# Designing a minibinder for the YprB ribonuclease H-like domain

A tryptophan sits in a loop of the YprB ribonuclease H-like domain-containing protein from Bacillota, offering its broad ring to a 65-residue minibinder. The binder rests two helices on this target and lays its N-terminal loop alongside. All structures and outcomes here are computed predictions, untested by experiment.

Target sequence: MSIFERLNKIKSRRDSPGPKRETDQSPGVIPGGREITGTLGSFLLFESAEPDCCCLPIFTGGLAGNLKLIRGIGPVTEERLKEEGLATLESLLDHPRWGSQAHLVKRLIEEKRTAEIRRLGAPDRDLLCFFAPRDIVFLDIESTGLWASQPLFLIGLLYPDGNKMVAQQFFARHYSEEKALLEAVHRRLKDFSVIVTFNGKRFDIPYMEGRSVEHRLFHRYRHFQVDLLHHARRHFSPVLPDCRLATLEERVLGVIRKDDIPGHLIPETYHRFVRTRDQGLILPVISHNRTDLLSMARLFYLVGEKTVETGGGTQQTGV

Starting binder: IRIENASDIFEYLKSLLEYRADDYTIEQLYDIFNRYMKLMKENGASEEMLNKAREAFEEAIKKLQ

Modelled complex:
């Protein structure tokens, strides 16, 4: 039965004289989920290994060769200096004009002062050299609305574990489980230094922070954020009709989803699940969230690989 | 949730009106509608799209009466 048929069946039930379903039952097991109980309550955890997802690239950096980090060096000046054989910040240390700024920037890099280097204009791909693949988590939420006045109910995390990616999906079976879910995710995210999202800098992270305020948790996320929508627009906007994740999947990744739930139906689908406990409503939502995470990881790899190849041509150390 | 443009926001509004309109008072629905319209406009909605949203809202209100 499709999600549309399930939603229509519930909607038409208003006209049928039938027995009321019991909605105040003990938290149940949904296939693939495990109950977690903490000090703030319980939630459901889905865990899966994703062996078919690509491993994340190792970013070897481009900071040493990014002369534009020096105030007063733009793209034209950088190209000229490199043509003169001054290809690295180190090559500029004794330069009569640029030497003092080169020392400053080199010191920031040695001290791994990521936020300050970003303010100098370093791109995300250059800054990712400060992080190992194990420091990176992909994050995607499912919410019941477009504003944090409405609860969220699913937070999916995807991260590398050895030669595979692992998904952990934190699911609230009822609105009362959101607080425990938020606390568990907050603790889990301390294990990572980089959060990768798709539009999550403007949506997912502020949404989670806003919901934490509603529960008096007051969470703040100070991770290094990489927003794949920003990067997708820079890479593909000239050649694609839009940068929706589905468009990127089809046109860039060569992936076509079968029977995926439309995003705009997810809020009502969750509300109906809470009322009916029909696992057939919610399993497609959990699958949708996991598939989004996998596509984000593939997109991150593809953009990272292309950036390394491009940067390698201009940032090679002369091996 | 995936929101790139005003059309995506309109799909969320249409879904809310189709499945959840009965959960709100008329006053609440006007407030929700106004928030969606503002967000669509901020995301570049054409006047044609805004008019379609008004029509969808008016039809949903009629069904509740």
């Amino acid at each position: 039965m499709s999600i549309f048929e399930r939603l229509n069946k519930i909607k038409s039930r208003r006209d049928s004289p039938g027995p009321k379903r019991e909605t105040d039952q003990s938290p149940g097991v949904i296939p693939g989920g495990r109950e977690i109980t903490g000090t703030l309550g319980s939630f459901l955890l889905f865990e899966s290994a994703e062996p078919d997802c690509c491993c994340l690239p190792i970013f070897t950096g481009g900071l040493a060769g990014n002369l534009k980090l020096i105030r007063g060096i733009g793209p034209v000046t950088e190209e000229r200096l490199k043509e003169e054989g001054l290809a690295t910040l180190e090559s500029l240390l004794d330069h009569p004009r640029w030497g003092s700024q080169a020392h400053l920037v080199k010191r920031l890099i040695e001290e791994k002062r990521t936020a300050e280097i970003r303010r100098l204009g370093a791109p995300d791909r250059d800054l990712l050299c400060f992080f190992a693949p194990r420091d990176i988590v992909f994050l995607d939420i499912e919410s019941t609305g477009l504003w944090a006045s409405q609860p969220l109910f699913l937070i999916g995390l995807l991260y590398p574990d050895g030669n595979k990616m692992v998904a952990q999906q934190f699911f609230a079976r009822h609105y009362s489980e959101e607080k425990a879910l938020l606390e568990a995710v907050h603790r889990r995210l301390k294990d990572f230094s980089v959060i990768v999202t798709f539009n999550g800098k403007r949506f997912d992270i502020p949404y989670m922070e806003g919901r934490s305020v509603e529960h008096r948790l007051f969470h703040r996320y100070r991770h290094f954020q990489v927003d794949l929508l920003h990067h997708a627009r820079r890479h593909f906007s000239p050649v694609l009709p839009d940068c929706r994740l589905a468009t990127l999947e089809e046109r860039v990744l060569g992936v076509i989803r079968k029977d995926d739930i439309p995003g705009h139906l997810i809020p009502e689908t969750y509300h109906r699940f809470v009322r009916t406990r029909d696992q057939g409503l919610i399993l497609p939502v959990i699958s949708h969230n996991r598939t989004d995470l996998l596509s984000m990881a593939r997109l991150f790899y593809l953009v990272g690989e292309k950036t390394v190849e491009t940067g390698g041509g201009t940032q090679q150390t002369g091996v | 949730i995936r929101i790139e443009n005003a059309s995506d926001i309109f799909e969320y509004l249409k879904s809310l009106l189709e499945y959840r309109a009965d959960d709100y008072t008329i006053e609440q629905l006007y407030d929700i509608f106004n928030r969606y319209m503002k967000l669509m406009k901020e995301n570049g909605a054409s006047e044609e799209m805004l008019n379609k949203a008004r029509e969808a809202f008016e039809e949903a209100i009629k069904k509740l009466q």

Each mutant is built on the best design so far, and edits always refer to binder residues.

## The tryptophan patch and the binder's loop

The first mutant combines R35D and L39E in helix 2, where both original residues lean on target W147. Binding is predicted to deteriorate versus the starting design. Both new side chains still reach W147, but the pose shifts. Carboxylates probably make poorer partners for an aromatic face than arginine and leucine do.

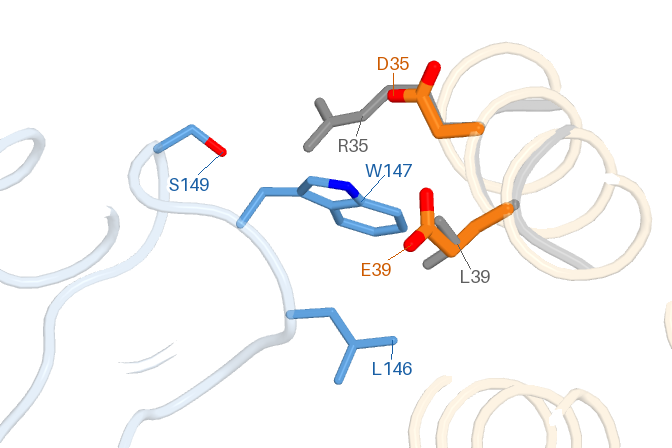
R35D and L39E near target L146, W147 and S149, with old side chains gray, new ones orange and target residues blue. Each close-up shows one of several predicted models, with close polar atoms joined by dashes; the description keeps to bonds found in a majority of the models.

Next come E4R and Y19P. Loop residue E4 lies against target D242 and R244, while Y19 in helix 1 touches target L265 and E268. Should these edits be adopted, the target is expected to be held far more weakly. No reliable pose emerges. Arginine may be repelled by R244, and proline may disrupt the helix.

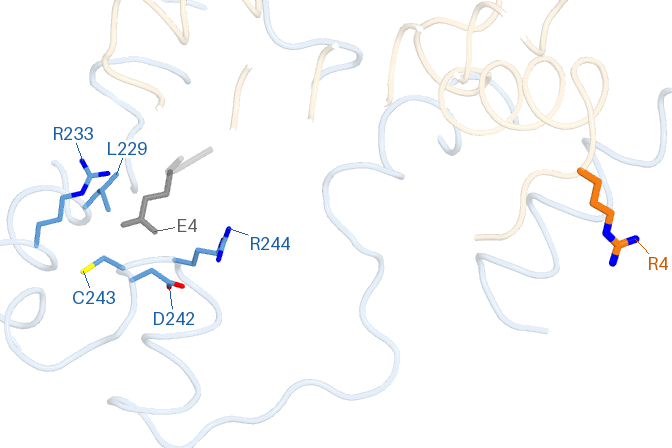
E4R near target R233, D242 and R244, overlaid on the earlier pose.

E18G and R35K alter a helix 1 residue with no steady target contact and the arginine on target W147. The predicted effect on binding is strongly unfavorable, and the binder cannot be placed with confidence. The contacts hardly explain this, although glycine could loosen the helix and lysine lacks arginine's flat stacking group.

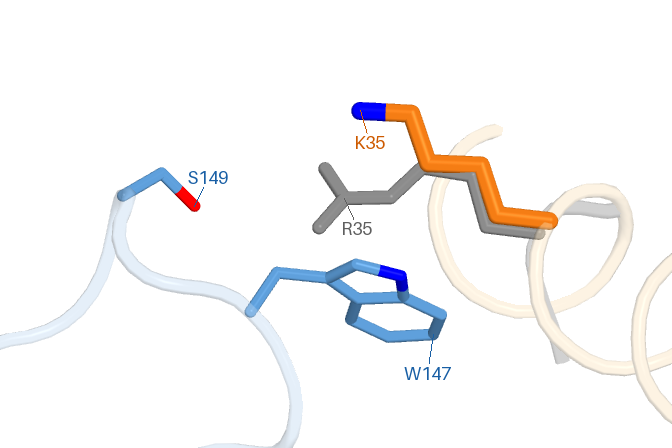
R35K near target W147 and S149, overlaid on the earlier pose.

## Along the two helices

N5W replaces a loop residue hydrogen-bonded to target R244. Its companion, Y12S, replaces a helix 1 ring that nestles among target L146, G263, H264 and P267 and hydrogen-bonds to the G263 backbone. Per the model, the pair probably impairs recognition severely, leaving no dependable pose. Serine cannot fill the tyrosine's space, and tryptophan may be too bulky beside R244.

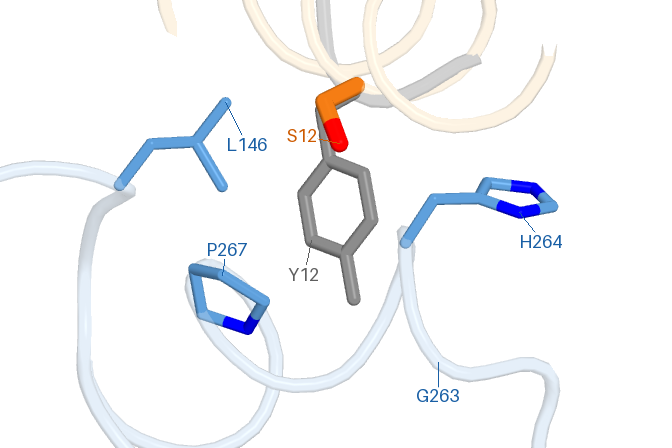
Y12S among target L146, G263, H264 and P267, overlaid on the earlier pose.

R20Y accompanies R35D. R20 in helix 1 touches and hydrogen-bonds to target H271, and R35 covers W147. As long as both edits are included, the binder is expected to underperform the best design so far by a wide margin. In a shifted pose, Y20 meets target E268 and H271 without the hydrogen bond, and D35 leaves W147. Either loss could matter.

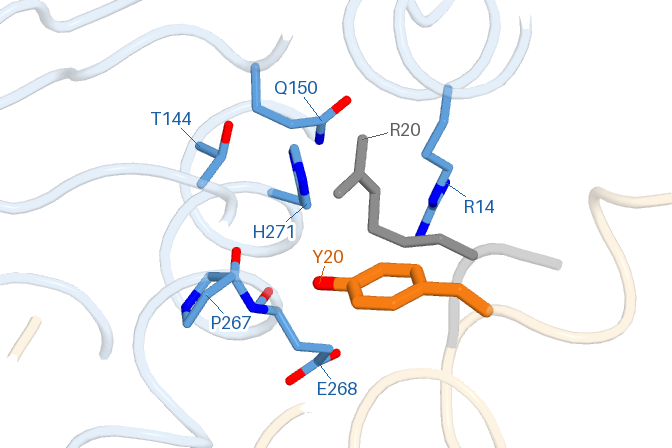
R20Y near target P267, E268 and H271.

D8E lengthens a helix 1 acid that forms a salt bridge with target R244, while Y36L removes a helix 2 ring lying on target L146 and W147. Predicted binding deteriorates sharply, and the binder's position becomes uncertain. The longer acid may misalign the bridge, and leucine may cover the hydrophobic patch less well.

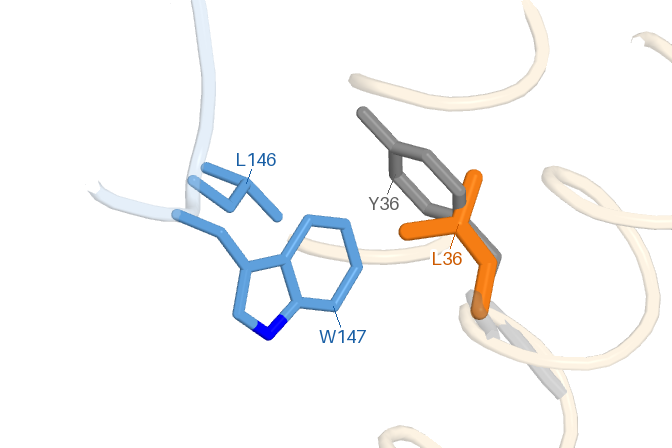
Y36L beside target L146 and W147, overlaid on the earlier pose.

## The N-terminus and the aromatic contacts

I1M changes the terminal residue, which touches target S143, L146 and F203. Y19F removes the hydroxyl from the ring beside target L265 and E268. With both adopted, the target is predicted to be held more tightly, and this mutant becomes the best design so far. M1 makes a backbone-to-backbone hydrogen bond with target I141, bonds through its backbone to E142, and contacts S143, F203 and P267. F19 lies against target K11 and E268, and binder I3 gains F203. Unbranched methionine may let the terminus settle against the target's strand, though neither edit is tested alone.

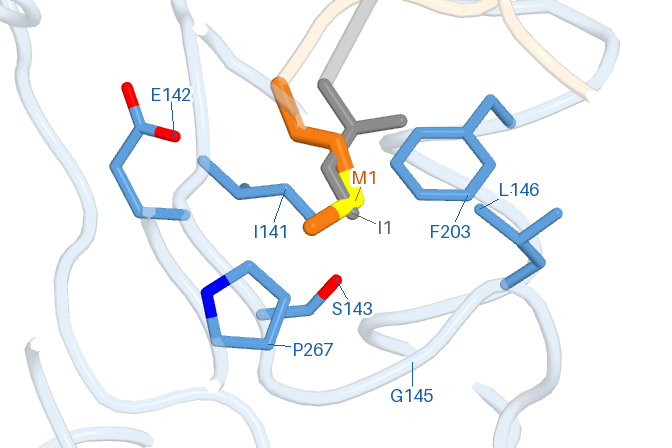
I1M beside target I141, E142, S143, F203 and P267.

R35T and Y36H shrink two residues on target W147, the second of which also touches L146. The computed effect on binding is strongly unfavorable. Both keep W147, but H36 misses L146, and binder M1 loses I141, S143 and F203 as it moves toward L146. Smaller polar groups seem to cover this patch poorly.

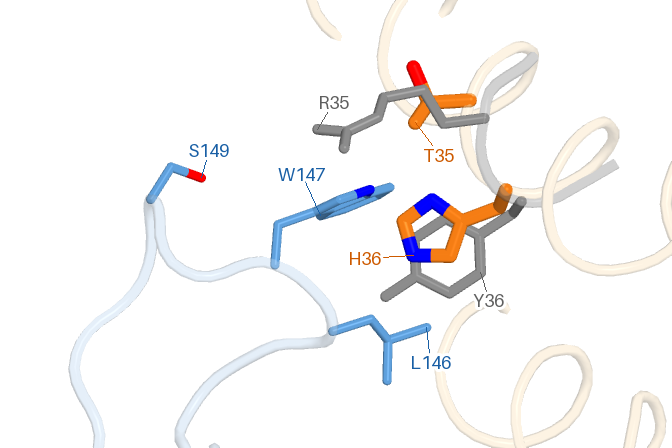
R35T and Y36H near target L146, W147 and S149.

E11Q neutralizes a helix 1 residue resting on target H264, and R35M changes the arginine on W147. Per the model, the pair probably leaves recognition intact, and it is not carried forward. Both contacts persist. Binder S15 gains a hydrogen bond to H264, while E4 loses one to target R233. A long uncharged chain apparently can serve at position 35.

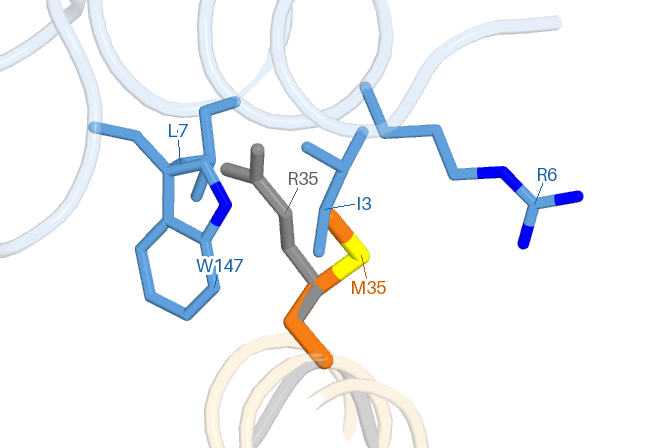
R35M near target I3, R6, L7 and W147, with the old binder overlaid on the new pose.

## Around the target's R244

N5D puts a charge on the residue hydrogen-bonded to target R244, and E11Q again alters the neighbor of H264. With these included, the binder is expected to outbind the best design so far, and both edits are kept. D5 and binder E4 now form salt bridges with R244, although binder R2 loses its bridge to target D140. Q11 stays on H264. The added charge pairing is a plausible cause, but N5D is not isolated.

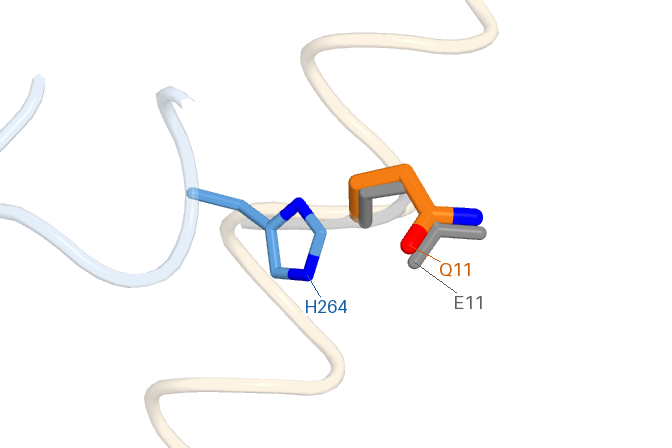
E11Q beside target H264.

D8E is now paired with R20A. D8 bridges to target R244, while R20 bridges to target E268 and touches H271, close to the like-charged R275. Predicted binding deteriorates versus the best design so far. E8 only grazes R244, A20 scarcely reaches E268, and binder E4 also loses its R244 bridge. The forfeited charge pairs probably outweigh a new hydrogen bond from binder S7 to R244.

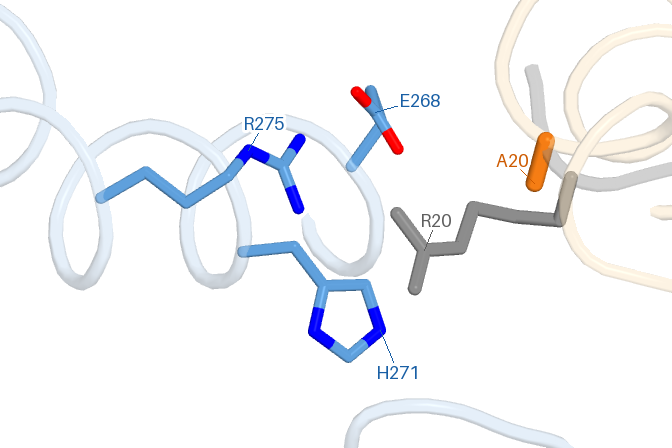
R20A near target E268, H271 and R275.

I3K and D5K put two lysines in the loop. I3 lies on target L146 and F203, with its backbone bonded to N199, and D5 pairs with R244. Should the lysines be adopted, the target is predicted to be held far more weakly. No credible pose is found. One charge would enter a hydrophobic site and the other would face an arginine, both likely penalties.

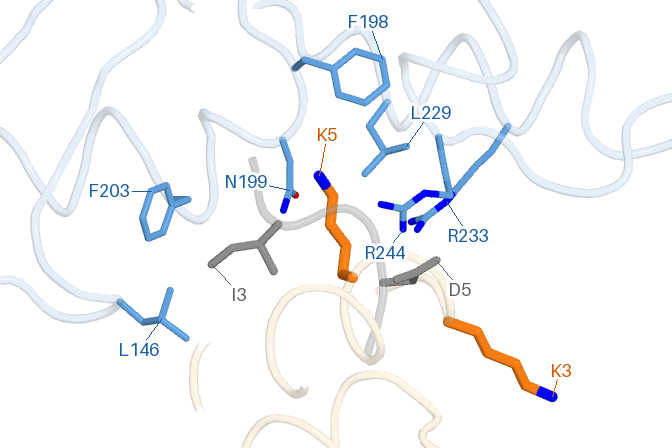
I3K and D5K near target L146, N199, F203 and R244, overlaid on the earlier pose.

## The surface around the target's H264

Y12I and R20Y replace the ring among target L146, G263, H264 and P267 and the arginine paired with E268. The modelled effect on binding is strongly unfavorable. The pose moves, I12 keeps only L146 and H264, and Y20 touches target L7 and E268 with no salt bridge. Isoleucine is probably too short to span the tyrosine's site.

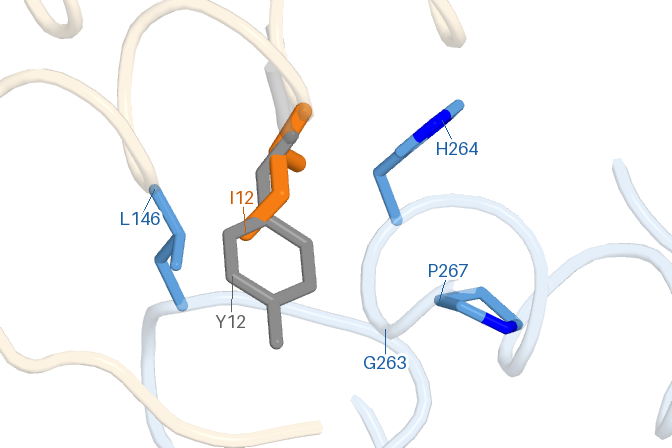
Y12I among target L146, G263, H264 and P267.

Y12L alters the same ring, alongside R2L, which removes a loop arginine that touches target L245 and bridges to D292. Per the model, these edits probably impair recognition. L12 retains all its neighbors except G263, while L2 lies against target R244. The pose shifts, and binder M1 and I3 lose their backbone hydrogen bonds, suggesting that R2 helps align the loop.

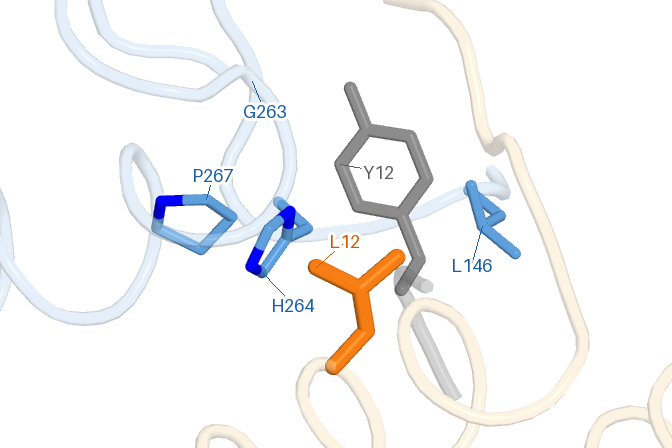
Y12L among target L146, G263, H264 and P267.

Q11Y and S15G change two helix 1 residues on target H264, whose backbone hydrogen-bonds to S15. As long as both are included, the binder is expected to fall far behind the best design so far. Y11 still touches H264, but G15 loses it and merely brushes H271 in a shifted pose. The missing hydroxyl, glycine's flexibility or tyrosine's bulk could each unsettle the helix.

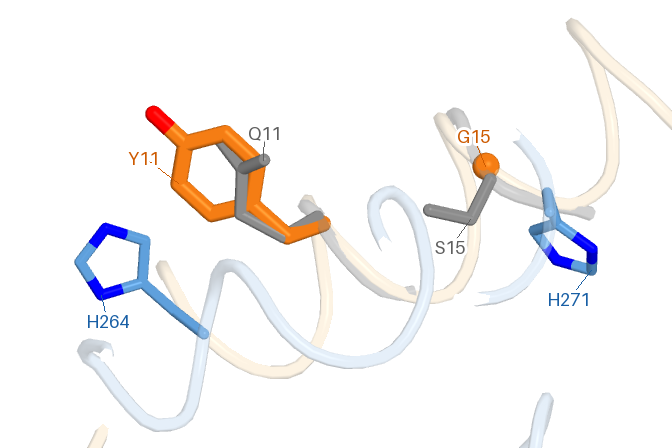
Q11Y and S15G near target H264 and H271, with the old binder overlaid on the new pose.

## What the target asks of a binder

The best design overall carries I1M, N5D, E11Q and Y19F. It is predicted to bind better than the start, with a confidently modelled interface.

Final binder: MRIEDASDIFQYLKSLLEFRADDYTIEQLYDIFNRYMKLMKENGASEEMLNKAREAFEEAIKKLQ

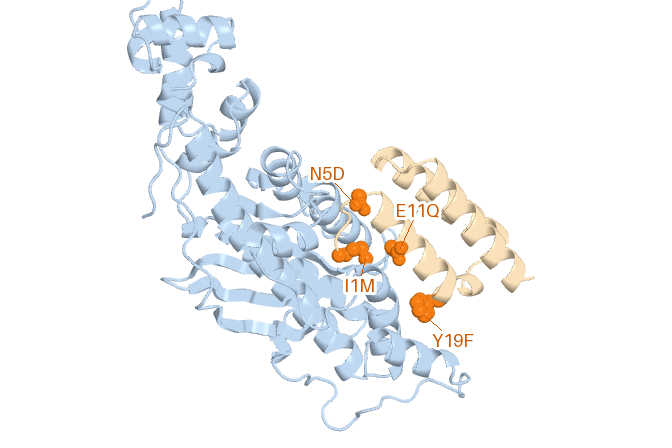
The final complex, with the target pale blue, the binder pale orange and side chains that differ from the start as orange spheres.

Because edits come in pairs, the preferences at single positions are inferences. In the binder's loop, the predictions favor methionine at 1 beside the target's strand, arginine at 2 for D292, and a hydrophobic residue at 3 for L146 and F203. Acids at 4, 5 and 8 surround target R244, with aspartate preferred to glutamate at 8.

In helix 1, they favor tyrosine at 12 between target L146 and P267, glutamine at 11 and serine at 15 on H264, phenylalanine at 19, and arginine at 20 for E268. In helix 2, target W147 is best covered by arginine or methionine at 35, tyrosine at 36 and leucine at 39.

The predictions argue against positive charges facing R244, acids on W147, smaller replacements for Y12 or Y36, and glycine or proline within helix 1.